# Mutations in an antibody Fv directed at a Sphingobium DUF6894 protein

The target is a DUF6894 domain-containing protein from Sphingobium, or possibly one domain of it: MMMPKFRFQIDDGVENDDAWLDLPDLDAARMEAARFMGDMVRDSAVSLWQAGVLQLTAMDENGLYLFEITVMSMDAPALSKTRRS

The starting antibody Fv is: VH: QVQLVQSGAEVKKPGASVKVSCKASGYGIARSILHWVRQAPGQGLEWMGRISAGIGDTKYAPRLQDRVTMTRDTSTSTVYMELSSLRSEDTAVYYCARLGRGPNAYWGQGTTVTVSS VL: DVVMTQSPLSLPVTLGQPASISCKSSQSLLYGDGHTYLNWFQQRPGQSPRRLIYEVSNRGSGVPDRFSGSGSGTDFTLKISRVEAEDVGVYYCMQSDGEHHTFGQGTRLEIK

Backbone model:
């Protein structure tokens, strides 16, 4: 009857946000976390390129670390050297 | 930037229902937990409940759980709060909010609901 | 359900003087991860609330350092070291336990 609780902590170097969700199990938590990150990348593409990384950390109701999802953006070395002089 | 825009003011008679919308836009909002908080004239803040915009699960304040329903429309990034069997004491400003646990909290502009005969 | 009790409910203060607001919870707010999710909000006249303090003692974005929070367990305090005219408004503590949020009754701060 009581569903497990999961905490998703999202970090992009700017915002620290939490989502507390009742989900039936760890597999459901993984799926929701993936959808969460997919929506963030879609809705915040500029922020991804500005920060270079978006990270979601999942914990249980007691703060136990369960899993994380990281999305990274980076330029090839050739592009990052355009300002060398 | 995060923005919460609520529907306009409503005037209702006792016994009716009201449905207030909150359209969310901005960084990370599409699946966020959104809260509803109301404030009667001259009174304090009262937490009504919350909904996950992503999966639609809800938690309601025990005082209101028999009369409040929160829903969402993922295609428009909008959540709704419906309060039924309205009474004069339900006259208040109704806020939606993304409260989070960090340094920022975002509040809608508020929706005034007046219940009068 | 957790009850949050603030005192005083009305706080007239002389400009430039300190102010202190108490918030007491009906049960411990220490969460299982070792954190305490106690918040303070400020609501200026005619405005939506804004976060002043999160997690007992951390200042929200853009909050001046004259605001500080402290406490543990069931007893919490918001302090303003030197009250300014812009501090007029109502101050609320709020607990967040993962299931429900609960506000205190509010403390109205006025310049006397």
């Amino acid at each position: 009857m009581m569903m497990p609780k999961f905490r998703f902590q999202i970090d992009d170097g700017v915002e620290n946000d939490d989502a507390w969700l009742d989900l039936p199990d760890l597999d459901a938590a993984r799926m929701e976390a993936a959808r969460f990150m997919g929506d963030m990348v879609r809705d915040s593409a500029v922020s991804l390129w500005q920060a270079g990384v978006l990270q979601l950390t999942a914990m249980d109701e007691n703060g136990l670390y369960l899993f994380e999802i990281t999305v990274m953006s980076m330029d090839a070395p050739a592009l990052s050297k355009t300002r060398r002089s | 930037q995060v923005q919460l825009v609520q529907s306009g003011a409503e005037v209702k008679k006792p016994g009716a229902s009201v449905k207030v919308s909150c359209k969310a836009s901005g960084y990370g909002i599409a699946r966020s937990i959104l809260h509803w908080v109301r404030q009667a004239p001259g009174q304090g803040l009262e937490w009504m409940g919350r909904i996950s915009a992503g999966i639609g699960d809800t938690k309601y304040a025990p005082r209101l759980q028999d009369r409040v329903t929160m829903t969402r429309d993922t295609s428009t990034s909008t959540v709704y709060m419906e309060l039924s069997s309205l009474r004069s004491e339900d006259t208040a400003v109704y806020y939606c909010a993304r409260l989070g646990r960090g340094p920022n909290a975002y509040w809608g502009q508020g929706t005034t609901v007046t219940v009068s005969s | 359900d957790v009850v949050m009790t603030q005192s005083p409910l009305s706080l007239p203060v002389t400009l430039g003087q300190p102010a202190s607001i108490s918030c007491k919870s009906s049960q411990s707010l220490l969460y299982g991860d070792g954190h305490t999710y106690l918040n303070w909000f400020q609501q200026r006249p005619g405005q939506s609330p804004r976060r002043l303090i999160y997690e007992v003692s951390n200042r929200g974005s853009g909050v001046p350092d004259r605001f500080s929070g402290s406490g543990s367990g069931t007893d919490f305090t918001l302090k303003i070291s030197r009250v300014e005219a812009e501090d007029v408004g109502v101050y609320y503590c709020m607990q967040s336990d993962g299931e429900h949020h609960t506000f205190g009754q509010g403390t109205r701060l006025e310049i006397k």

The site spans target strands carrying K5, R7, Q9 and the stretch from E15 to D22, a helical face from E32 to D43, and loops around D12 and E61. It is largely acidic, with nonpolar surface at A19, W20, L21, F36 and M40.

Binder residues are prefixed VH or VL, and unprefixed residues belong to the target. Numbering is sequential along each chain. Each variant is made from and compared with the template, the best design so far. All structures and binding effects are a prediction model's estimates, presumably reasonable but never measured.

## 1. VH Y27V and VL D33Q

In the starting design, VH Y27 hydrogen-bonds to D12 and rests against E15, S44 and S47, while VL D33 forms a salt bridge with R7. Replacing them with valine and glutamine is predicted to destabilize the complex. The variant has no reliable pose, so lost aromatic packing and charge pairing are only plausible causes.

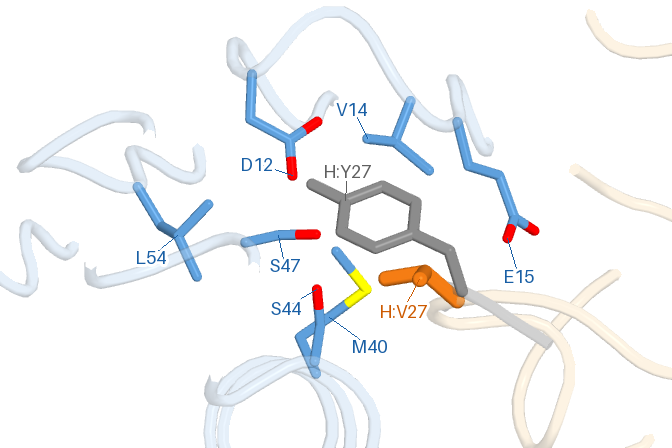
VH Y27V near D12, E15, S44 and S47, with the old side chain gray, the new one orange and target residues blue. Each close-up shows one of several predicted models, with close polar atoms joined by dashes; some don't hold up in repeat predictions, and the text doesn't count them.

## 2. VH I33F and VH I55K

Both isoleucines touch the target, VH I33 at A19 and VH I55 at L21 and E32. The variant is predicted to bind worse, and its placement is uncertain. A bulky ring may crowd A19, or a charge may sit poorly against L21.

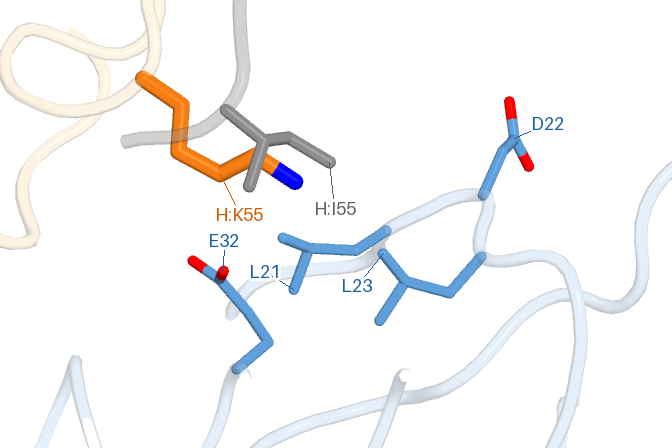
VH I55K beside L21, D22 and E32.

## 3. VH Y27W, VH R98Y and VL G32I

These mutations replace VH Y27, which hydrogen-bonds to D12, VH R98, which pairs with D17, and VL G32, which grazes N62. Predicted binding is worse. No dependable structure emerges, although removing a positive charge from an acidic site is a likely cost.

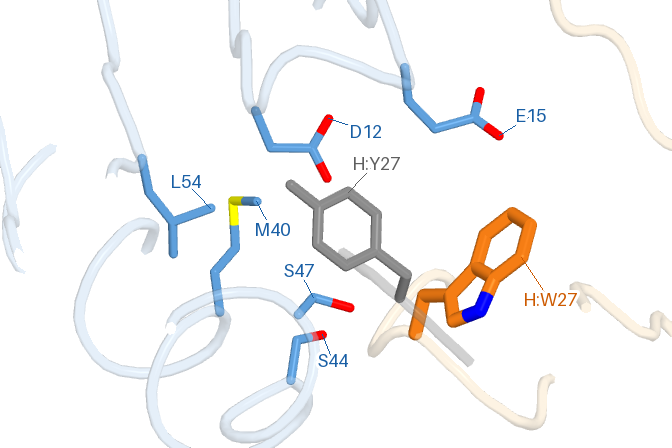
VH Y27W overlaid on the template's pose near D12, E15 and S44.

## 4. VL Y31F and VL D97L

VL Y31 lies against W20 and E61 and hydrogen-bonds to the E61 backbone, whereas VL D97 has no lasting contact. Together the mutations are predicted to stabilize the complex greatly, and the variant becomes the template.

The pose shifts. VL F31 nestles among R7, W20, E61, N62 and G63, and the VL L97 backbone hydrogen-bonds to R7 and W20. VH R31 trades its salt bridge with E32 for one with D12. Shedding a hydroxyl and a negative charge may let these VL loops settle around W20, but neither mutation can be credited alone.

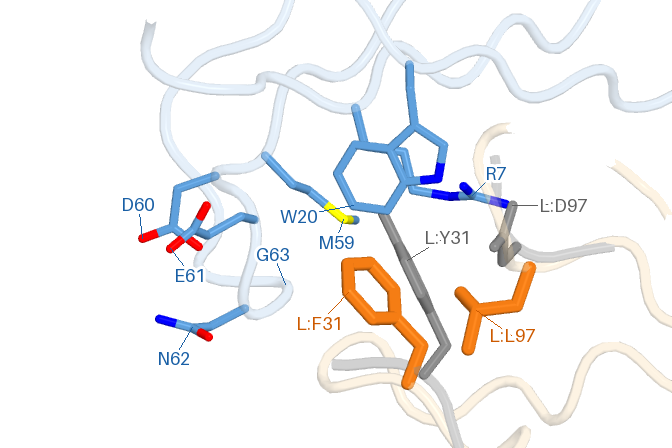
VL Y31F and VL D97L near R7, W20 and E61, with the old binder overlaid on the new pose.

## 5. VH N104H, VL Y37W and VL L97Y

In the template, VH N104 hydrogen-bonds to E15, VL Y37 touches R7 and bonds to Q9, and the VL L97 backbone engages R7 and W20. This variant is predicted to bind far worse. VL Y97 keeps the backbone bonds, but VH H104 only brushes E15, and VL W37 contacts R7 and D18 without bonding to Q9. The two missing hydrogen bonds probably contribute.

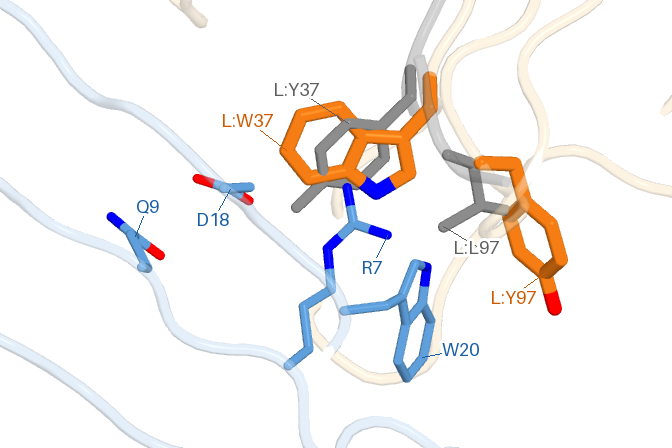
VL Y37W and VL L97Y with R7, Q9, D18 and W20.

## 6. VL D33H and VL G98Y

VL D33 hydrogen-bonds to Q9 and touches M59, while VL G98 skims W20. The prediction is a strongly destabilized complex. VL H33 makes no stable contact, VL Y98 still hardly reaches W20, and VH K59 loses its salt bridge with D22. The larger side chains appear to cost polar contacts while adding little packing.

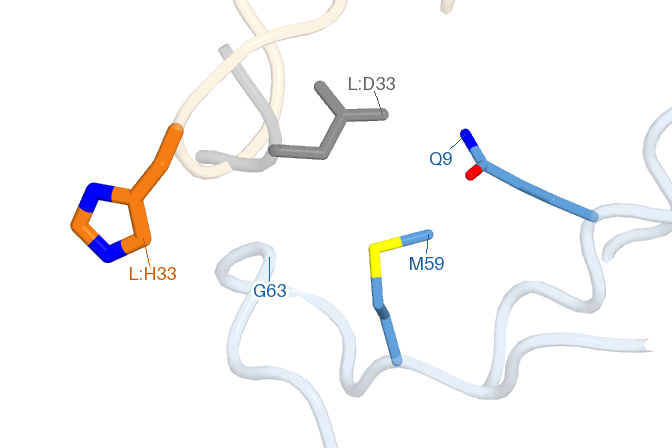
VL D33H near Q9, M59 and G63.

## 7. VH R31I and VH G100S

VH R31 pairs with D12, bonds to S47 and touches M40, whereas VH G100 makes only glancing contact with N16 and D17. The variant is predicted to bind better, and both mutations are carried forward.

VH I31 rests on D12, M40 and S44. VH S100 touches E15 and D17 and hydrogen-bonds to E15, as does the VH G102 backbone. Firmer attachment to this acidic strand may outweigh the lost salt bridge, although the two mutations are not tested separately.

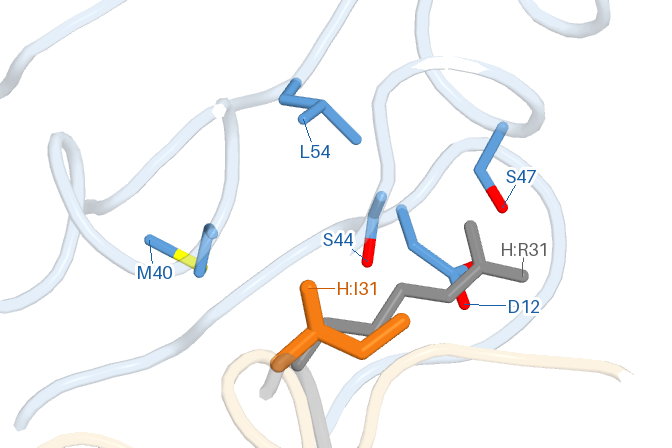
VH R31I among D12, M40, S44 and S47.

## 8. VH K59Y, VH P103R and VL L97Y

VH K59 forms a salt bridge with D22, VH P103 sits against V14, and the VL L97 backbone bonds to R7 and W20. Changing all three is predicted to destabilize the complex severely. VH Y59 disengages, VH R103 merely grazes V14 and E15, and VL Y97 retains only the R7 bond. Each position gives something up, so the penalty may be shared.

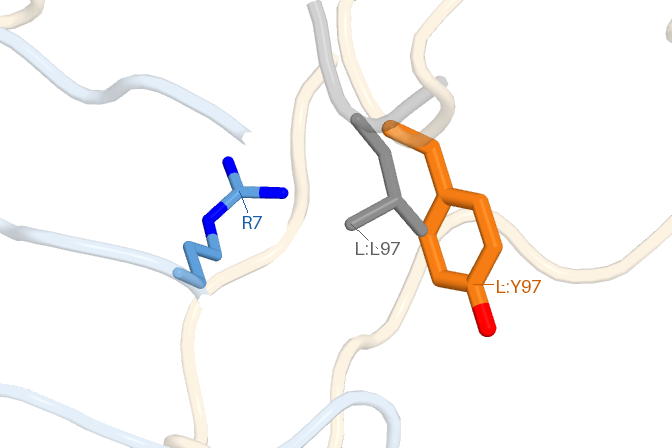
VL L97Y beside R7.

## 9. VH I33L, VH P103Q and VL Y37I

VH I33 contacts D17 and A19, VH P103 contacts V14, and VL Y37 meets R7 and Q9. Much worse binding is predicted. VH L33 keeps its partners and adds D18, but VH Q103 loses contact and VL I37 scarcely reaches R7. The loss of proline's rigidity and of tyrosine's reach and hydroxyl are likely explanations.

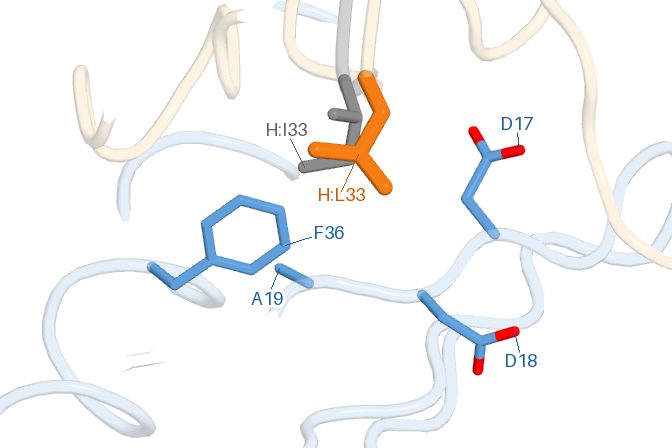
VH I33L with D17, D18, A19 and F36.

## 10. VH I29F and VH S100G

VH I29 lightly touches D43, while VH S100 bonds to E15 and also contacts D17. The pair of mutations is predicted to destabilize the complex. VH F29 remains marginal at D43, and VH G100 loses the hydrogen bond. This suggests that the serine hydroxyl is useful, though VH S52 and VH I55 also lose contacts with the helix.

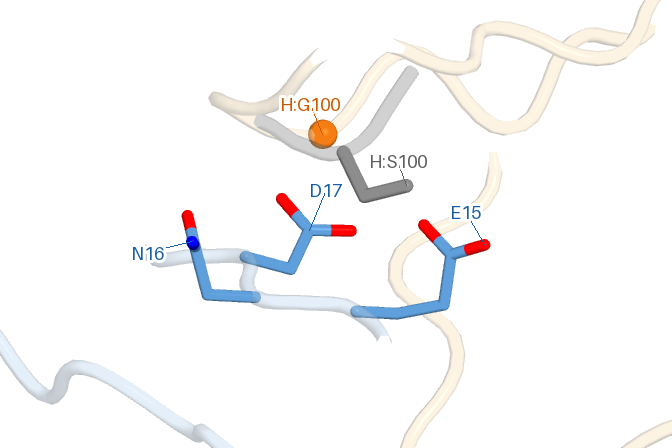
VH S100G alongside E15, N16 and D17.

## 11. VH S52G, VH G54N and VH R101Y

VH S52 rests on F36, and VH G54 brushes F36 and D39. VH R101 makes a backbone-to-backbone hydrogen bond with N16 and a salt bridge with D18. The variant is predicted to bind substantially worse.

VH G52 loses F36, VH N54 makes only faint contacts, and VH Y101 touches N16 with neither polar interaction. The binder's hold probably loosens on both helix and strand.

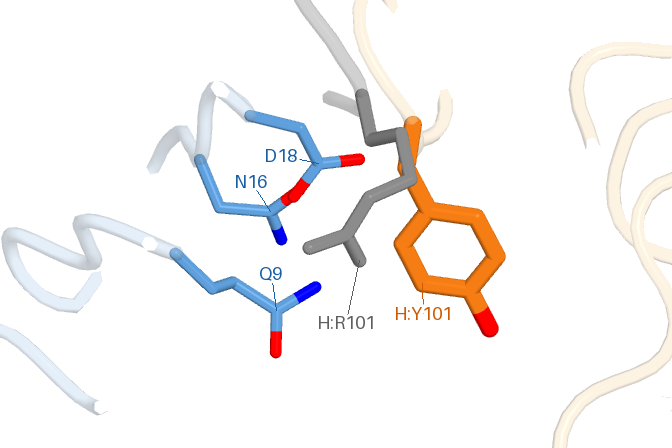
VH R101Y near Q9, N16 and D18.

## 12. VH G102Y and VL Y37D

The VH G102 backbone bonds to E15, and VL Y37 lies against R7 while bonding to Q9. A large destabilization is predicted, with no trustworthy pose to explain it. The VH loop may need glycine's flexibility, and aspartate may be too short to replace the VL tyrosine.

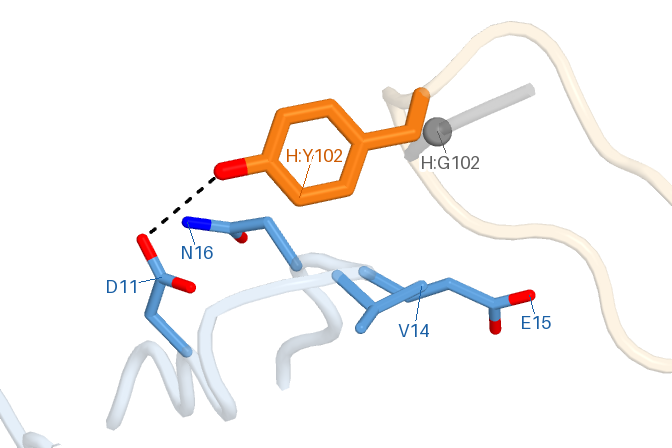
VH G102Y near D11, V14, E15 and N16.

## 13. VH S52H and VL L97F

VH S52 touches F36, and VL L97 bonds through its backbone to R7 and W20. Predicted binding is essentially unchanged, and the template is retained. Both new residues preserve these contacts. Backbone bonding could explain why VL position 97 accepts phenylalanine, and the poor showing of variants 5 and 8 may reflect their other mutations or tyrosine's extra hydroxyl.

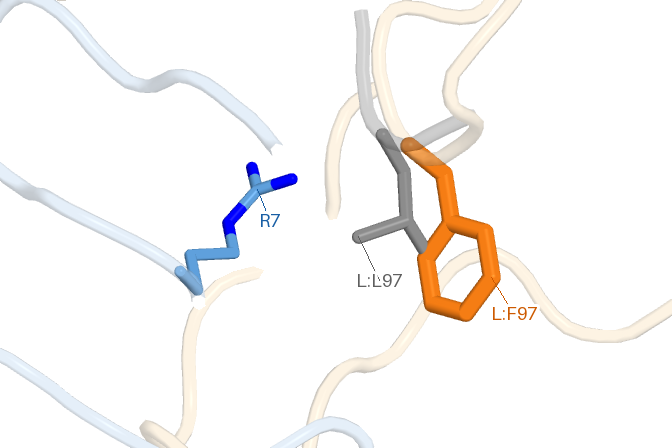
VL L97F next to R7.

## 14. VH P103K and VL F31T

VH P103 contacts V14, while VL F31 sits among R7, W20, E61, N62 and G63. This variant is predicted to bind far worse and cannot be placed reliably. Threonine is probably too small to fill the ring's space, and removing proline may also loosen the VH loop.

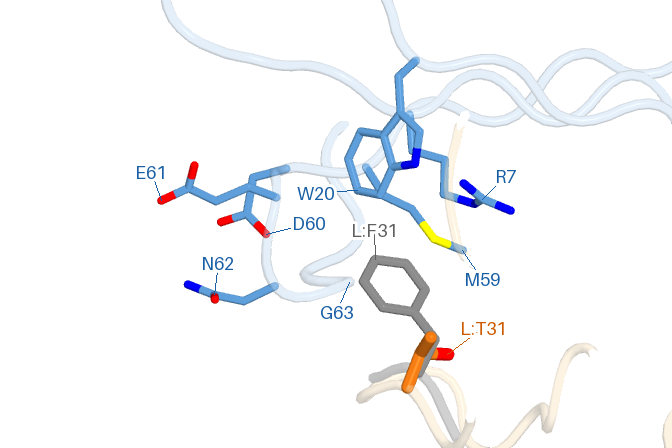
VL F31T overlaid on the template's pose among R7, W20, E61, N62 and G63.

## 15. VH I29F, VH I31R and VH S52I

VH I29 grazes D43, VH I31 contacts D12, M40 and S44, and VH S52 touches F36. The combination is predicted to stabilize the complex and becomes the template.

The VH F29 backbone bonds to D43. VH R31 forms salt bridges with D12 and D17, bonds to the E15 backbone and touches M40. VH I52 covers A19, L21 and F36, a nonpolar patch suited to isoleucine. VH R98 switches its salt bridging to E15.

Arginine now has partners it lacked before variant 7, so its value may depend on its neighbors. The presence of VH F29 here also points toward VH S100G as the liability in variant 10.

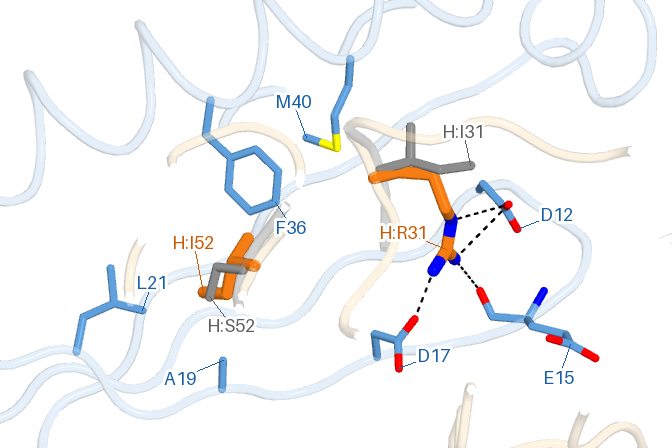
VH I31R and VH S52I with D12, E15, D17, A19, L21 and F36.

## 16. VH G28V and VL Y37K

VH G28 skims D43 and S44, while VL Y37 contacts R7 and hydrogen-bonds to Q9 and D18. These mutations are predicted to destabilize the complex sharply. VH V28 touches S44, but VH F29 and VH A30 lose their backbone bonds to D43. VL K37 pairs with D18 yet lies close to the positive R7. Loop distortion and charge repulsion could both contribute.

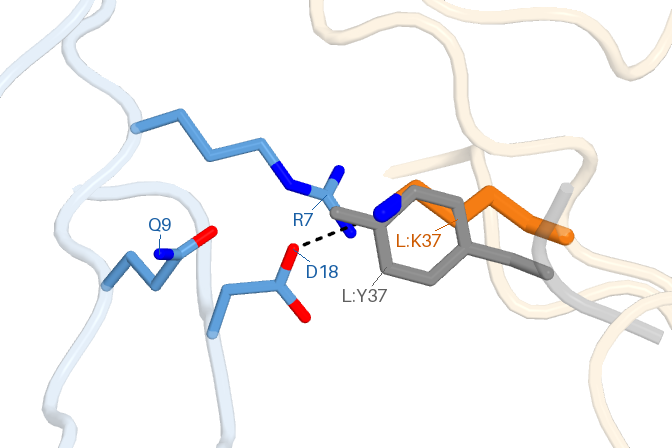
VL Y37K with R7, Q9 and D18.

## 17. VH I52Y and VH S100Y

VH I52 covers A19, L21 and F36, and VH S100 hydrogen-bonds to E15 and D17. With tyrosine at both positions, predicted binding is much worse. VH Y52 keeps the same partners, while VH Y100 lies along E15, N16 and D17 without either hydrogen bond. Those lost bonds are the likeliest cause, though crowding by either ring is possible.

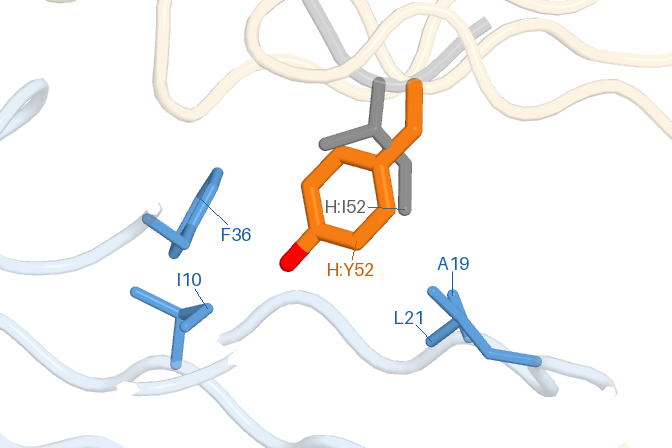
VH I52Y among I10, A19, L21 and F36.

## 18. VH R31V and VH R101S

VH R31 forms salt bridges with D12 and D17, and VH R101 forms one with D18. Removing both arginines is predicted to destabilize the complex greatly. VH V31 contacts I10, F36 and M40, while VH S101 keeps the N16 backbone bond and hydrogen-bonds to D18. Since variant 7 fares well without VH R31, the cost may come from losing VH R101 or both charges together.

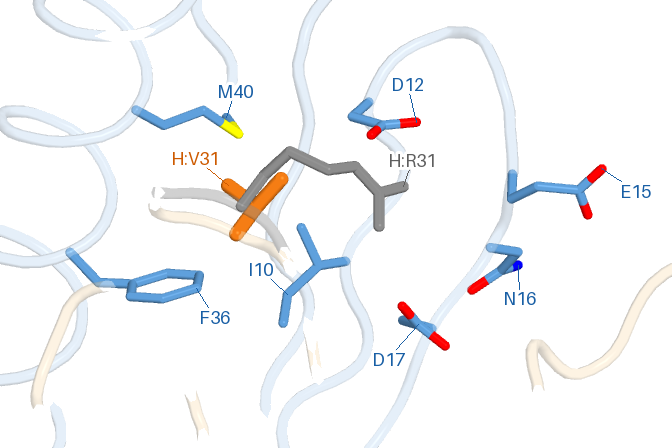
VH R31V near I10, D12, D17, F36 and M40.

## The final design and what the target favors

Variant 15 is the best overall and is predicted to bind far better than the starting design. It differs from the start by VH I29F, VH S52I, VH G100S, VL Y31F and VL D97L.

Its sequence is: VH: QVQLVQSGAEVKKPGASVKVSCKASGYGFARSILHWVRQAPGQGLEWMGRIIAGIGDTKYAPRLQDRVTMTRDTSTSTVYMELSSLRSEDTAVYYCARLSRGPNAYWGQGTTVTVSS VL: DVVMTQSPLSLPVTLGQPASISCKSSQSLLFGDGHTYLNWFQQRPGQSPRRLIYEVSNRGSGVPDRFSGSGSGTDFTLKISRVEAEDVGVYYCMQSLGEHHTFGQGTRLEIK

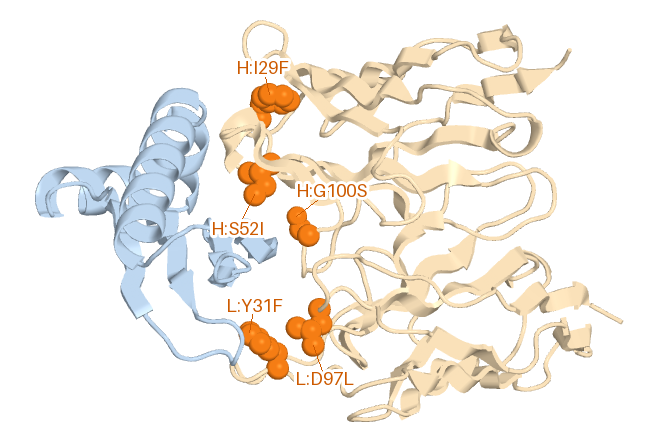
The final complex, with the target pale blue, the binder pale orange and side chains that differ from the start as orange spheres.

Every variant combines mutations, so preferences at single positions are inferences. Along the acidic stretch from D12 to D22, the predictions favor positive side chains at VH R31, VH K59, VH R98 and VH R101, although isoleucine is workable at VH position 31 in one setting. They also favor a small hydrogen-bond donor at VH S100, with VH G102 and VH P103 left intact. Toward the helix, they favor aliphatic side chains at VH I52 and VH I55, and a loop that presents the backbone of VH F29 and VH A30 to D43.

On the other chain, the predictions favor the nonpolar ring of VL F31 beside W20, leucine or phenylalanine at VL position 97, and hydrogen bonds to Q9 from VL D33 and VL Y37. Every variant replacing VL Y37 is predicted to bind far worse. The changes to avoid, by these predictions, are stripping several positive charges from VH, placing a new one beside R7, and exchanging hydrogen-bonding side chains for bulk.